# Reading an antibody interface on a DUF3168 protein

The target, a DUF3168 domain-containing protein from Nitrobacteraceae: MTIVDPSALLQARVVNLLKQAGTVAGDRIFSPVPSNPKFPYVSVGNIQIISEKVECLEGAEIFLTLDGWSRENSKLEIHQLGAQITAALDDADLSDGQVTVNSCLLESTVYLDDPDGKTRHAVLTFHILTD

The starting antibody Fv, with its heavy and light variable domains: VH: EVQLVQSGAEVKKPGASVKVSCKASGYNVLYFSIHWVRQAPGQGLEWMGRISPSTGKANYAQKFQGRVTMTRDTSISTAYMELSRLRSDDTAVYYCARSGFDYWGQGTLVTVSS VL: QSVLTQPPSVSEAPRQRVTISCSGSSSNIGSTGVHWYQQLPGKAPKLLIYYDAFRPAGVSDRFSGSKSGTSASLAISGLQSEDEADYYCAARISNSVARVFGGGTKLTVL

A model of the two together, with the target as the first chain:
């Protein structure tokens, strides 16, 4: 079986699932991010695909990064957004008829302030295993 | 409105099998795994396994491996849990819940008695 | 034997504050966070706290959660008689879809 690049399919499913989940970002789930986006918002970022075909098994190991963005004085909103993204995607069913996703699990979350001192940033990495 | 509605209570004899259904509505069922959790009388919650509705693949707790089968029928948005070779200590309320555990079914009492 | 350890019961007077502890390991609470459920008699569990400290919509701010390392705590302030219930902590196991639950804590409001 040939390894299929699932990037576009996964991005579309992640965007739809996050909109359905109803985070504080609402429908502001972007790939790519428009000019001057309203806060809070989520960007669906880098997808790193690692093929496993060399080991006599078909499938891919995928690292998906999502970025949450907030401009509240308090860190409550960015932490709430991070928790909401995690609740929507950790153990989510991202499979469709073309791609089988065996698991989608949170690997890491990092909360940062941007150099401007005003923008709060959450970086979430999910570990995804596909057939 | 998100709902998980389970089949009704069942009484079974030891050695029989039971199949509990969980019908989901109010959300896109293909985005959420369905988990099964049971609770024996006076006892705590015990995770049994989960199923992906889109692939039909399941993961089972080791304790139930070999006795439990989780399936689904996506055309009617329904997940199933079947437990075989029932024993009296399988008497419990069986719950389904979607991933995130924000919505649970109402529970299905299965009583195993001779 | 529960993977997550909770006291079997706690009690406190009305309008007071109570905490319920939950102890796990680096392979569960320590890496994937902790969730809390309220179970009223004869009812399904209800999510109170997810990912350590966050409340879903409709859950009173009298309920709060915290985590430090592999230990977690649910606090209930302004205790009311309707808070009498069983309370469970739960966590996902690292690198798995499996869940573990605490043994439950029965809260009595005296």
């Amino acid at each position: 079986m040939t390894i299929v690049d699932p990037s576009a399919l996964l991005q579309a499913r992640v965007v739809n699932l996050l909109k359905q989940a109803g985070t504080v970002a609402g429908d502001r789930i972007f790939s790519p991010v428009p000019s001057n986006p309203k806060f809070p918002y989520v960007s669906v970022g880098n997808i790193q695909i690692i093929s496993e075909k060399v080991e006599c098994l078909e499938g891919a190991e995928i690292f998906l990064t999502l970025d949450g963005w907030s401009r509240e004085n308090s860190k409550l909103e960015i932490h709430q957004l991070g928790a909401q993204i995690t609740a929507a995607l950790d153990d989510a069913d991202l499979s469709d008829g073309q791609v089988t996703v065996n698991s989608c699990l949170l690997e890491s979350t990092v909360y940062l302030d941007d150099p401007d001192g005003k923008t709060r940033h959450a970086v979430l990495t999910f570990h995804i295993l596909t057939d | 409105e998100v709902q998980l509605v389970q089949s009704g209570a069942e009484v079974k004899k030891p050695g029989a099998s039971v199949k509990v259904s969980c019908k989901a509505s109010g959300y896109n069922v293909l985005y959420f795994s369905i988990h099964w959790v049971r609770q024996a009388p006076g006892q705590g919650l015990e995770w049994m396994g989960r199923i992906s509705p889109s692939t039909g693949k399941a993961n089972y707790a080791q304790k139930f491996q070999g006795r439990v089968t989780m399936t689904r029928d996506t055309s009617i948005s329904t997940a199933y849990m079947e437990l075989s070779r029932l024993r009296s200590d399988d008497t419990a309320v069986y719950y389904c819940a979607r991933s995130g555990f924000d919505y649970w079914g109402q529970g299905t009492l299965v009583t195993v008695s001779s | 034997q529960s993977v997550l350890t909770q006291p079997p019961s706690v009690s406190e007077a009305p309008r007071q504050r109570v905490t319920i502890s939950c102890s796990g390991s680096s392979s569960n609470i320590g890496s994937t966070g902790v969730h809390w459920y309220q179970q009223l008699p004869g009812k399904a569990p209800k999510l109170l706290i997810y990912y350590d400290a966050f409340r879903p919509a409709g859950v009173s701010d009298r309920f709060s959660g915290s985590k430090s390392g592999t230990s977690a705590s649910l606090a209930i302030s302004g205790l009311q008689s309707e808070d009498e219930a069983d309370y469970y902590c739960a966590a996902r196991i690292s690198n798995s879809v499996a869940r573990v639950f605490g043994g439950g804590t029965k809260l009595t409001v005296l």

The site centres on an acidic target loop containing Asp90, Asp91 and Asp93. Heavy His35, heavy Arg50 and light Arg99 meet Asp91, heavy Ser52 and Ser54 hydrogen-bond to Asp93, and light Tyr51 and Arg92 engage Asp90. Around this loop, the heavy chain reaches the target helix carrying Arg13 and Leu17, while the light chain lies against the helix running through His79 and Ala87.

Every structure and every effect on binding here comes from a prediction model, not from measurement. Residues are numbered sequentially along each chain, rather than by an antibody convention. Each variant is compared with the baseline, the best design up to that point.

## 1. Heavy Tyr31Asp

Problem: Is heavy Tyr31Asp, in CDR-H1, a neutral change as far as predicted binding goes?

Solution: Yes, it is predicted to be neutral, and the baseline stays. The tyrosine packs against target Arg13 and Leu17 and makes a backbone-to-backbone hydrogen bond with Asp93. The aspartate still touches Leu17 and forms a salt bridge with Arg13, but the backbone bond goes, as does the packing of heavy Pro53 on target Asp93. The new charge pair may simply offset those losses.

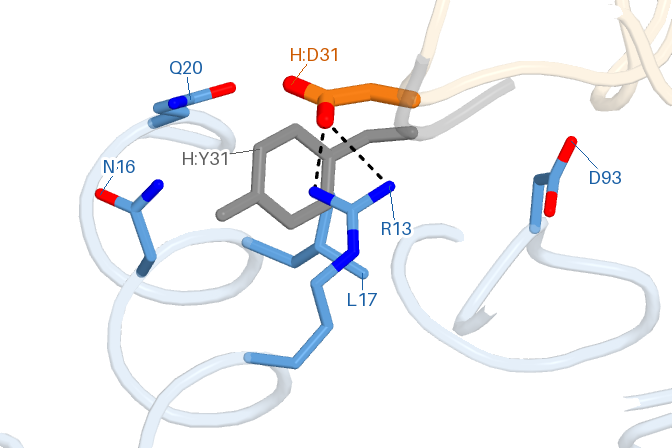
Heavy Tyr31Asp, with the old side chain in gray, the new one in orange, and target Arg13, Asn16, Leu17, Gln20 and Asp93 in blue. Each close-up shows one of several predicted models, with close polar atoms joined by dashes; some don't hold up in repeat predictions, and the text doesn't count them.

## 2. Light Tyr50Ala

Problem: Would the light Tyr50Ala variant, edited in the framework beside CDR-L2, be a stronger or a weaker candidate for binding the target?

Solution: Neither; it seems equivalent in the model, so the edit is dropped. The tyrosine rests on target Ala83 and Ala87, whereas alanine makes no lasting contact. Light Phe54 also loses touch with target His79. Evidently a ring can sit in the interface and contribute little to the prediction.

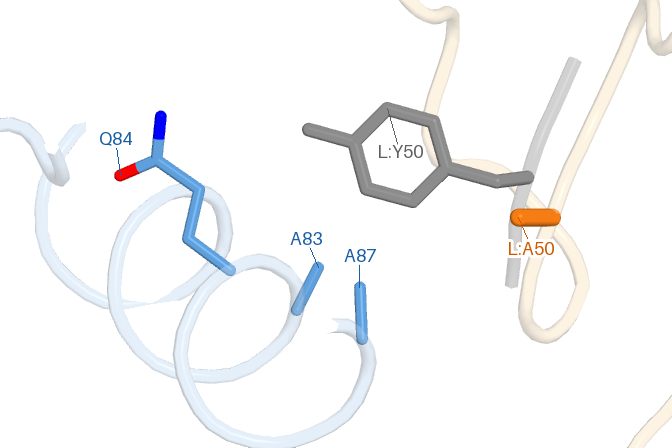
Light Tyr50Ala beside target Ala83, Gln84 and Ala87.

## 3. Heavy Tyr31Phe

Problem: May I ask whether heavy Tyr31Phe, in CDR-H1, is bad news for binding?

Solution: No, the prediction is neither good nor bad, and the tyrosine stays. Phenylalanine keeps the packing on target Arg13 and Leu17 and the backbone bond with Asp93, and it also touches Asn16 and Gln20. The tyrosine hydroxyl appears dispensable, and the wider contact brings no evident benefit.

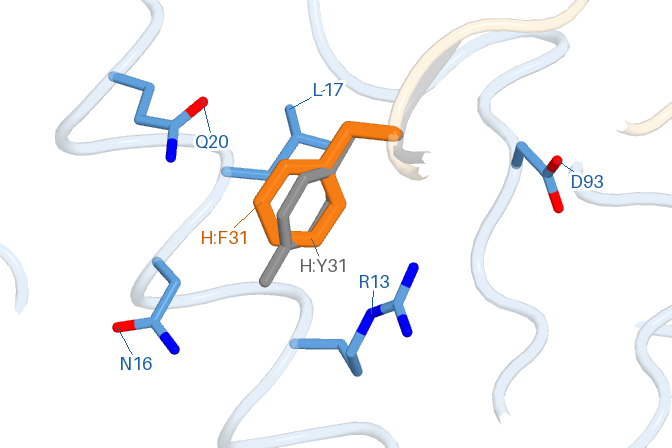
Heavy Tyr31Phe with target Arg13, Asn16, Leu17, Gln20 and Asp93.

## 4. Light Asn95Arg

Problem: If light Asn95Arg, in CDR-L3, were the only difference from the baseline, would binding remain the same?

Solution: No, it is predicted to increase, and this variant becomes the baseline. The asparagine only grazes target Leu105. Arginine forms a salt bridge with Glu107, on a target strand, and packs against His127. Light Arg92 also gains a hydrogen bond to the backbone of target Leu106. Plausibly the larger side chain reaches surface that asparagine cannot, with a charge that suits the glutamate it finds there.

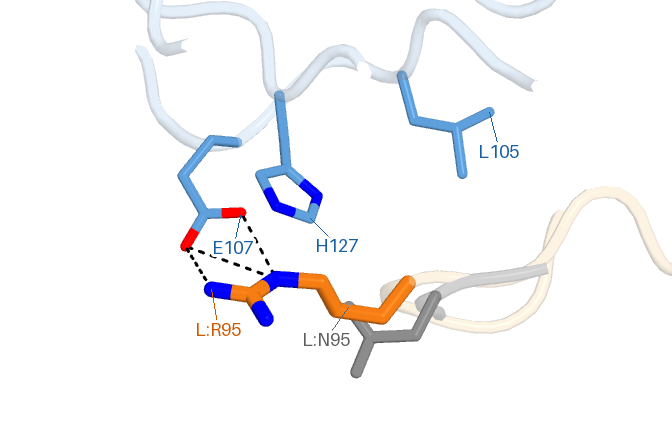
Light Asn95Arg near target Leu105, Glu107 and His127.

## 5. Light Arg95Ser

Problem: Might the light Arg95Ser variant, at that same CDR-L3 position, be expected to bind the target more poorly?

Solution: Yes, poorer binding is expected, so the arginine stays. Serine gives up the salt bridge with target Glu107 and the packing on His127, and merely brushes Leu105, as asparagine does. Small polar side chains seem to fall short here, though this edit changes size and charge together and cannot tell us which matters.

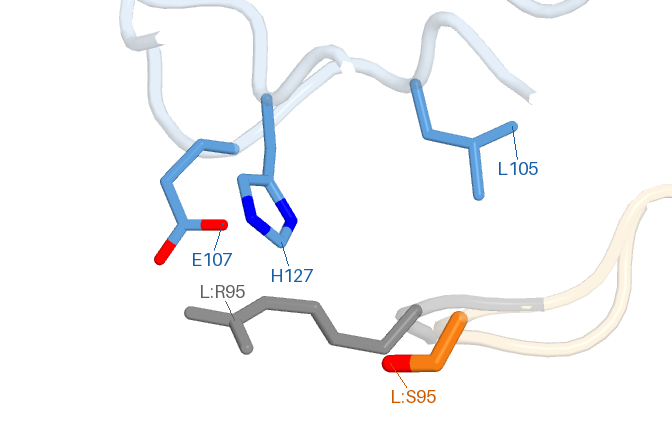
Light Arg95Ser near target Leu105, Glu107 and His127.

## 6. Heavy Ser33His

Problem: Is heavy Ser33His, in CDR-H1, a neutral change for binding?

Solution: No, it is predicted to be highly beneficial, and it joins the baseline. The serine hardly reaches target Asp91 and Asp93. Histidine hydrogen-bonds to the backbone of Asp91 and packs against Asp93, so it probably fills an underused space against the acidic loop with a ring that can also make polar contacts.

Elsewhere, heavy Lys57 picks up packing on target Thr100, while light Arg92 loses its bond to Leu106 and light Arg95 its contact with His127. The large predicted gain comes despite those losses.

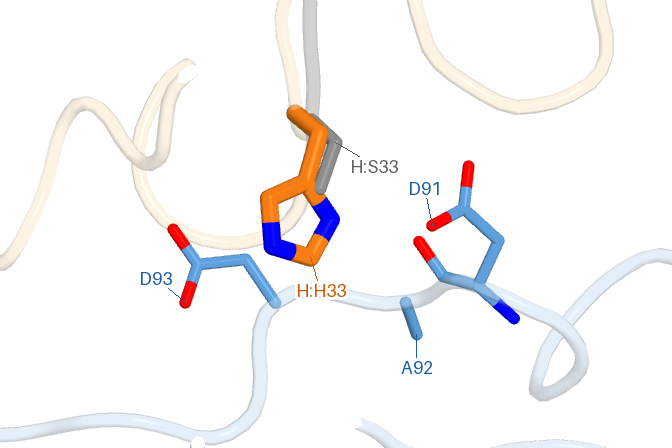
Heavy Ser33His against target Asp91, Ala92 and Asp93.

## 7. Heavy Arg50Asn

Problem: Would heavy Arg50Asn, in CDR-H2, make a stronger or a weaker candidate for binding the target?

Solution: Weaker, according to the prediction, and the edit is set aside. In the baseline, the arginine forms a salt bridge with target Asp91 and a hydrogen bond to the backbone of Asn102. The shorter, uncharged asparagine loses both and is left in marginal contact with Asp91. Heavy Ser99 gains a bond to the Asp91 backbone, but that apparently cannot replace the reach and charge of arginine.

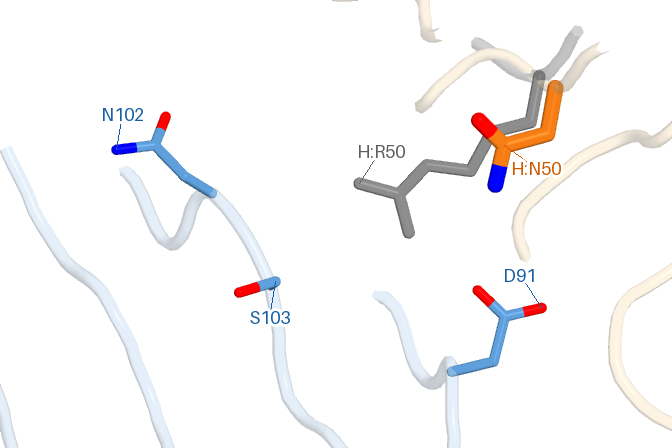
Heavy Arg50Asn with target Asp91, Asn102 and Ser103.

## 8. Light Ser96Leu

Problem: Is light Ser96Leu, in CDR-L3, bad news for binding?

Solution: No, it is predicted to be neither good nor bad, and the baseline is unchanged. Serine and leucine alike only skim target Leu105, so the added hydrophobic bulk finds little to pack against. Heavy Ser99 gains hydrogen bonds to the backbone and side chain of target Asp91, without shifting the outcome.

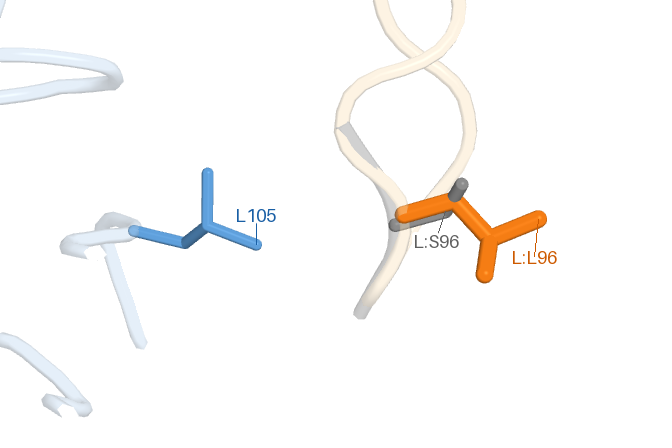
Light Ser96Leu beside target Leu105.

## 9. Light Tyr51Met

Problem: If light Tyr51Met, in CDR-L2, were the only difference from the baseline, would binding stay the same?

Solution: No, the model has it increasing, and the edit is carried forward. The tyrosine packs on target Thr86 and Ala87 and hydrogen-bonds to Asp90. Methionine gives up that bond and packs on Ala83 and Thr86 instead, while light Arg92 adds packing against target Asp90. A flexible, nonpolar side chain may fit the small residues of this helix better than a rigid ring, although the contacts alone do not settle the reason.

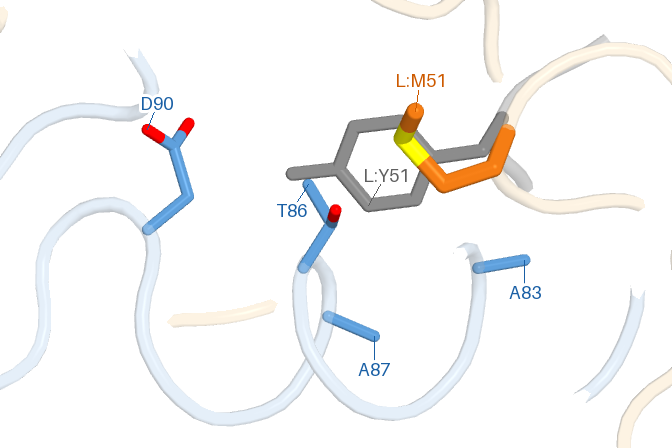
Light Tyr51Met with target Ala83, Thr86, Ala87 and Asp90.

## 10. Heavy Lys57Arg

Problem: Might the heavy Lys57Arg variant, edited in CDR-H2, be expected to bind more poorly?

Solution: No; predicted binding is similar, and the lysine stays. Both residues hydrogen-bond to target Asn102 and form a salt bridge with Asp131. The packing on Thr100 disappears, as does that of light Arg92 on target Asp90. Either long, positive side chain seems able to serve here.

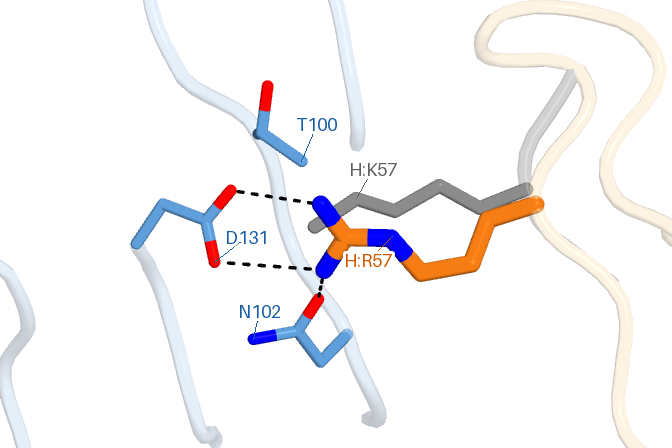
Heavy Lys57Arg with target Thr100, Asn102 and Asp131.

## 11. Light Arg95Phe

Problem: Is light Arg95Phe, in CDR-L3, a neutral change as far as binding goes?

Solution: Yes, neutral in the prediction, so arginine is retained. The salt bridge with target Glu107 is lost, and phenylalanine makes only glancing contact with Leu105 and Glu107. These contacts do not explain why it holds up where serine falls short. Size may matter more than charge, or the edits adopted since the serine variant may make this position less important. Either way, the salt bridge is not essential in this baseline.

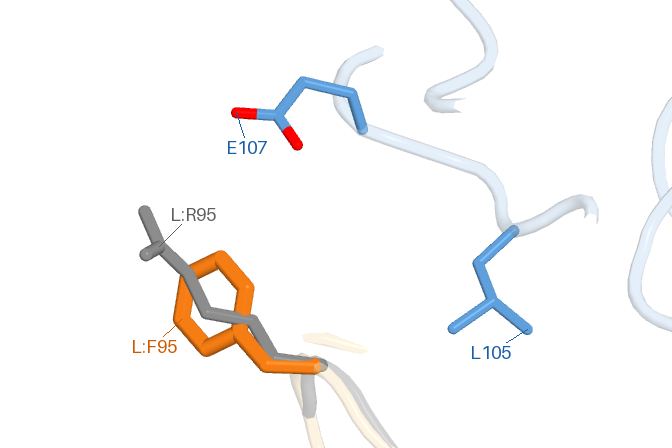
Light Arg95Phe beside target Leu105 and Glu107.

## 12. Heavy Ser52Arg

Problem: Would the heavy Ser52Arg variant, edited in CDR-H2, be a stronger or a weaker candidate for binding?

Solution: Much weaker, the prediction suggests, and the serine stays. Serine hydrogen-bonds to target Asp93. Arginine loses that bond but packs on Asp93, Val101 and Asn102, hydrogen-bonds to Asn102 and the Val101 backbone, and forms a salt bridge with Asp131. Heavy His33 also gains packing on target Asp91.

More contacts, then, need not mean a better design. The likely explanation is that a small hydroxyl suits the space beside Asp93, and a bulky replacement disturbs the fit.

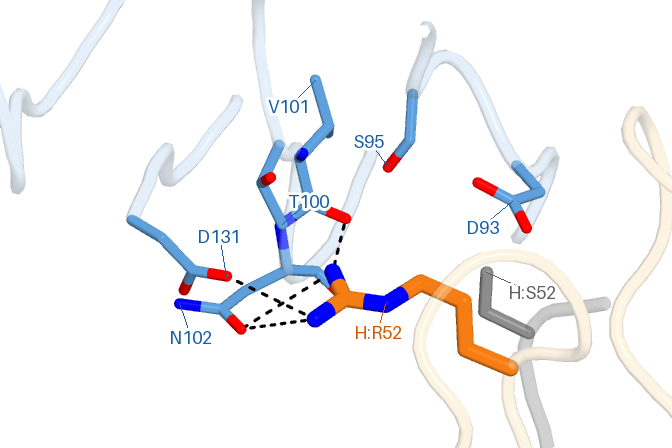
Heavy Ser52Arg among target Asp93, Ser95, Thr100, Val101, Asn102 and Asp131.

## 13. Heavy Ser52Phe

Problem: May I ask whether heavy Ser52Phe, at the same CDR-H2 position, is bad news for binding?

Solution: Yes, it is predicted to be very bad news, and it is discarded. The ring packs on target Asp93, Val101 and Asn102 but cannot make the serine's hydrogen bond to Asp93. Heavy His33 gains packing on target Asp91, yet other heavy residues lose their hold on the loop: the Tyr31 backbone bond with Asp93, the His35 bond to Asp91 and the Ser99 packing on Asp91 all go. Since charged and aromatic replacements both fare badly, excess bulk or the missing Asp93 bond is the probable cause.

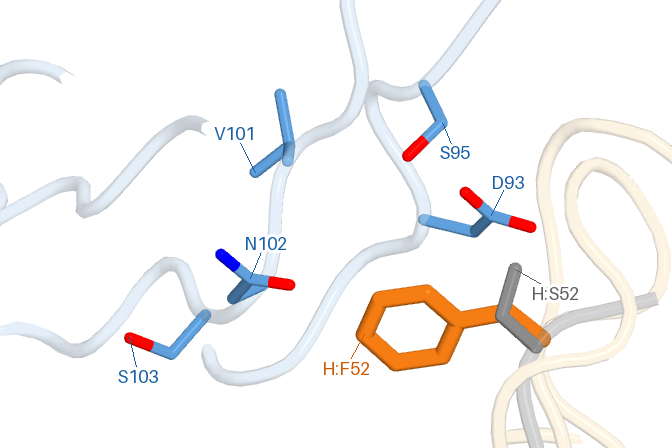
Heavy Ser52Phe among target Asp93, Ser95, Val101, Asn102 and Ser103.

## 14. Heavy Tyr31Phe

Problem: If heavy Tyr31Phe, in CDR-H1, were the only difference from the present baseline, would binding remain the same?

Solution: Yes, it is predicted to remain about the same, and the edit is not adopted. The tyrosine now packs on target Gln20 as well as Arg13 and Leu17. Phenylalanine keeps these contacts and the backbone bond with Asp93, and adds Asn16. In this background too, the hydroxyl seems to matter little.

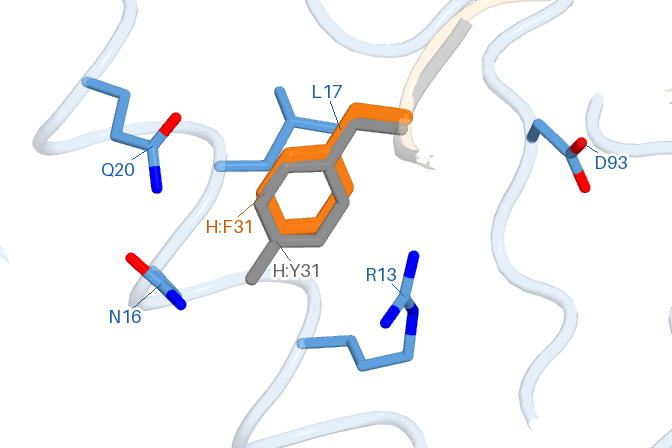
Heavy Tyr31Phe with target Arg13, Asn16, Leu17, Gln20 and Asp93.

## 15. Light Phe54Trp

Problem: Might the light Phe54Trp variant, edited in CDR-L2, be expected to bind the target more poorly?

Solution: No; binding is expected to be similar, and phenylalanine stays. Both rings pack on target His79, Gln80 and Ala83, and tryptophan extends along the helix to Leu76. Meanwhile heavy Tyr31 loses contact with target Gln20, and light Arg92 its packing on Asp90. There seems to be room for a larger ring, but no net reward.

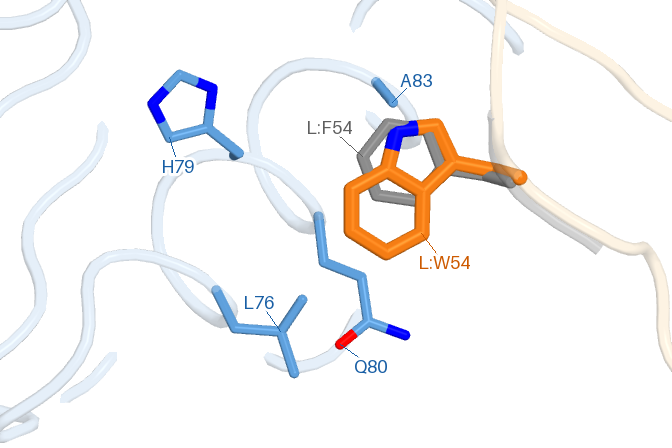
Light Phe54Trp along target Leu76, His79, Gln80 and Ala83.

## The resulting design

The best design overall carries heavy Ser33His, light Tyr51Met and light Asn95Arg. It is predicted to bind far better than the starting antibody, and its modelled interface is confident.

Its sequence: VH: EVQLVQSGAEVKKPGASVKVSCKASGYNVLYFHIHWVRQAPGQGLEWMGRISPSTGKANYAQKFQGRVTMTRDTSISTAYMELSRLRSDDTAVYYCARSGFDYWGQGTLVTVSS VL: QSVLTQPPSVSEAPRQRVTISCSGSSSNIGSTGVHWYQQLPGKAPKLLIYMDAFRPAGVSDRFSGSKSGTSASLAISGLQSEDEADYYCAARISRSVARVFGGGTKLTVL

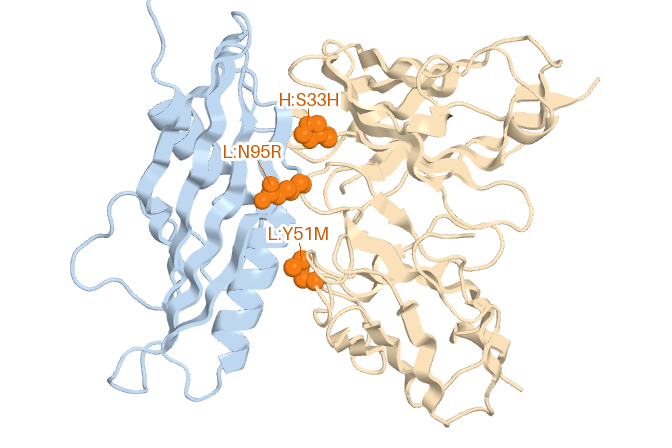
The whole final complex, with the target in pale blue, the binder in pale orange, and side chains that differ from the start as orange spheres.

## What this target wants from a binder

The predictions favor a close polar fit around target Asp91 and Asp93. On the heavy chain, that means histidine at 33 to meet the loop, arginine at 50 to pair with Asp91, and a small serine at 52 to bond with Asp93. Heavy His35, heavy Ser54, light Arg92 and light Arg99 also hold the acidic loop, but their importance is untested.

On the target helix around Ala83 and Thr86, the predictions prefer methionine to tyrosine at light 51. Near target Glu107 they favor a large side chain at light 95, with phenylalanine doing about as well as arginine. Other positions look tolerant: heavy 31 accepts Tyr, Phe or Asp, heavy 57 Lys or Arg, light 50 Tyr or Ala, light 54 Phe or Trp, and light 96 Ser or Leu.

Above all, the predictions argue against bulk at heavy 52, however many contacts it appears to add. They also disfavor trading heavy Arg50 for a short neutral residue, or leaving a small polar side chain at light 95.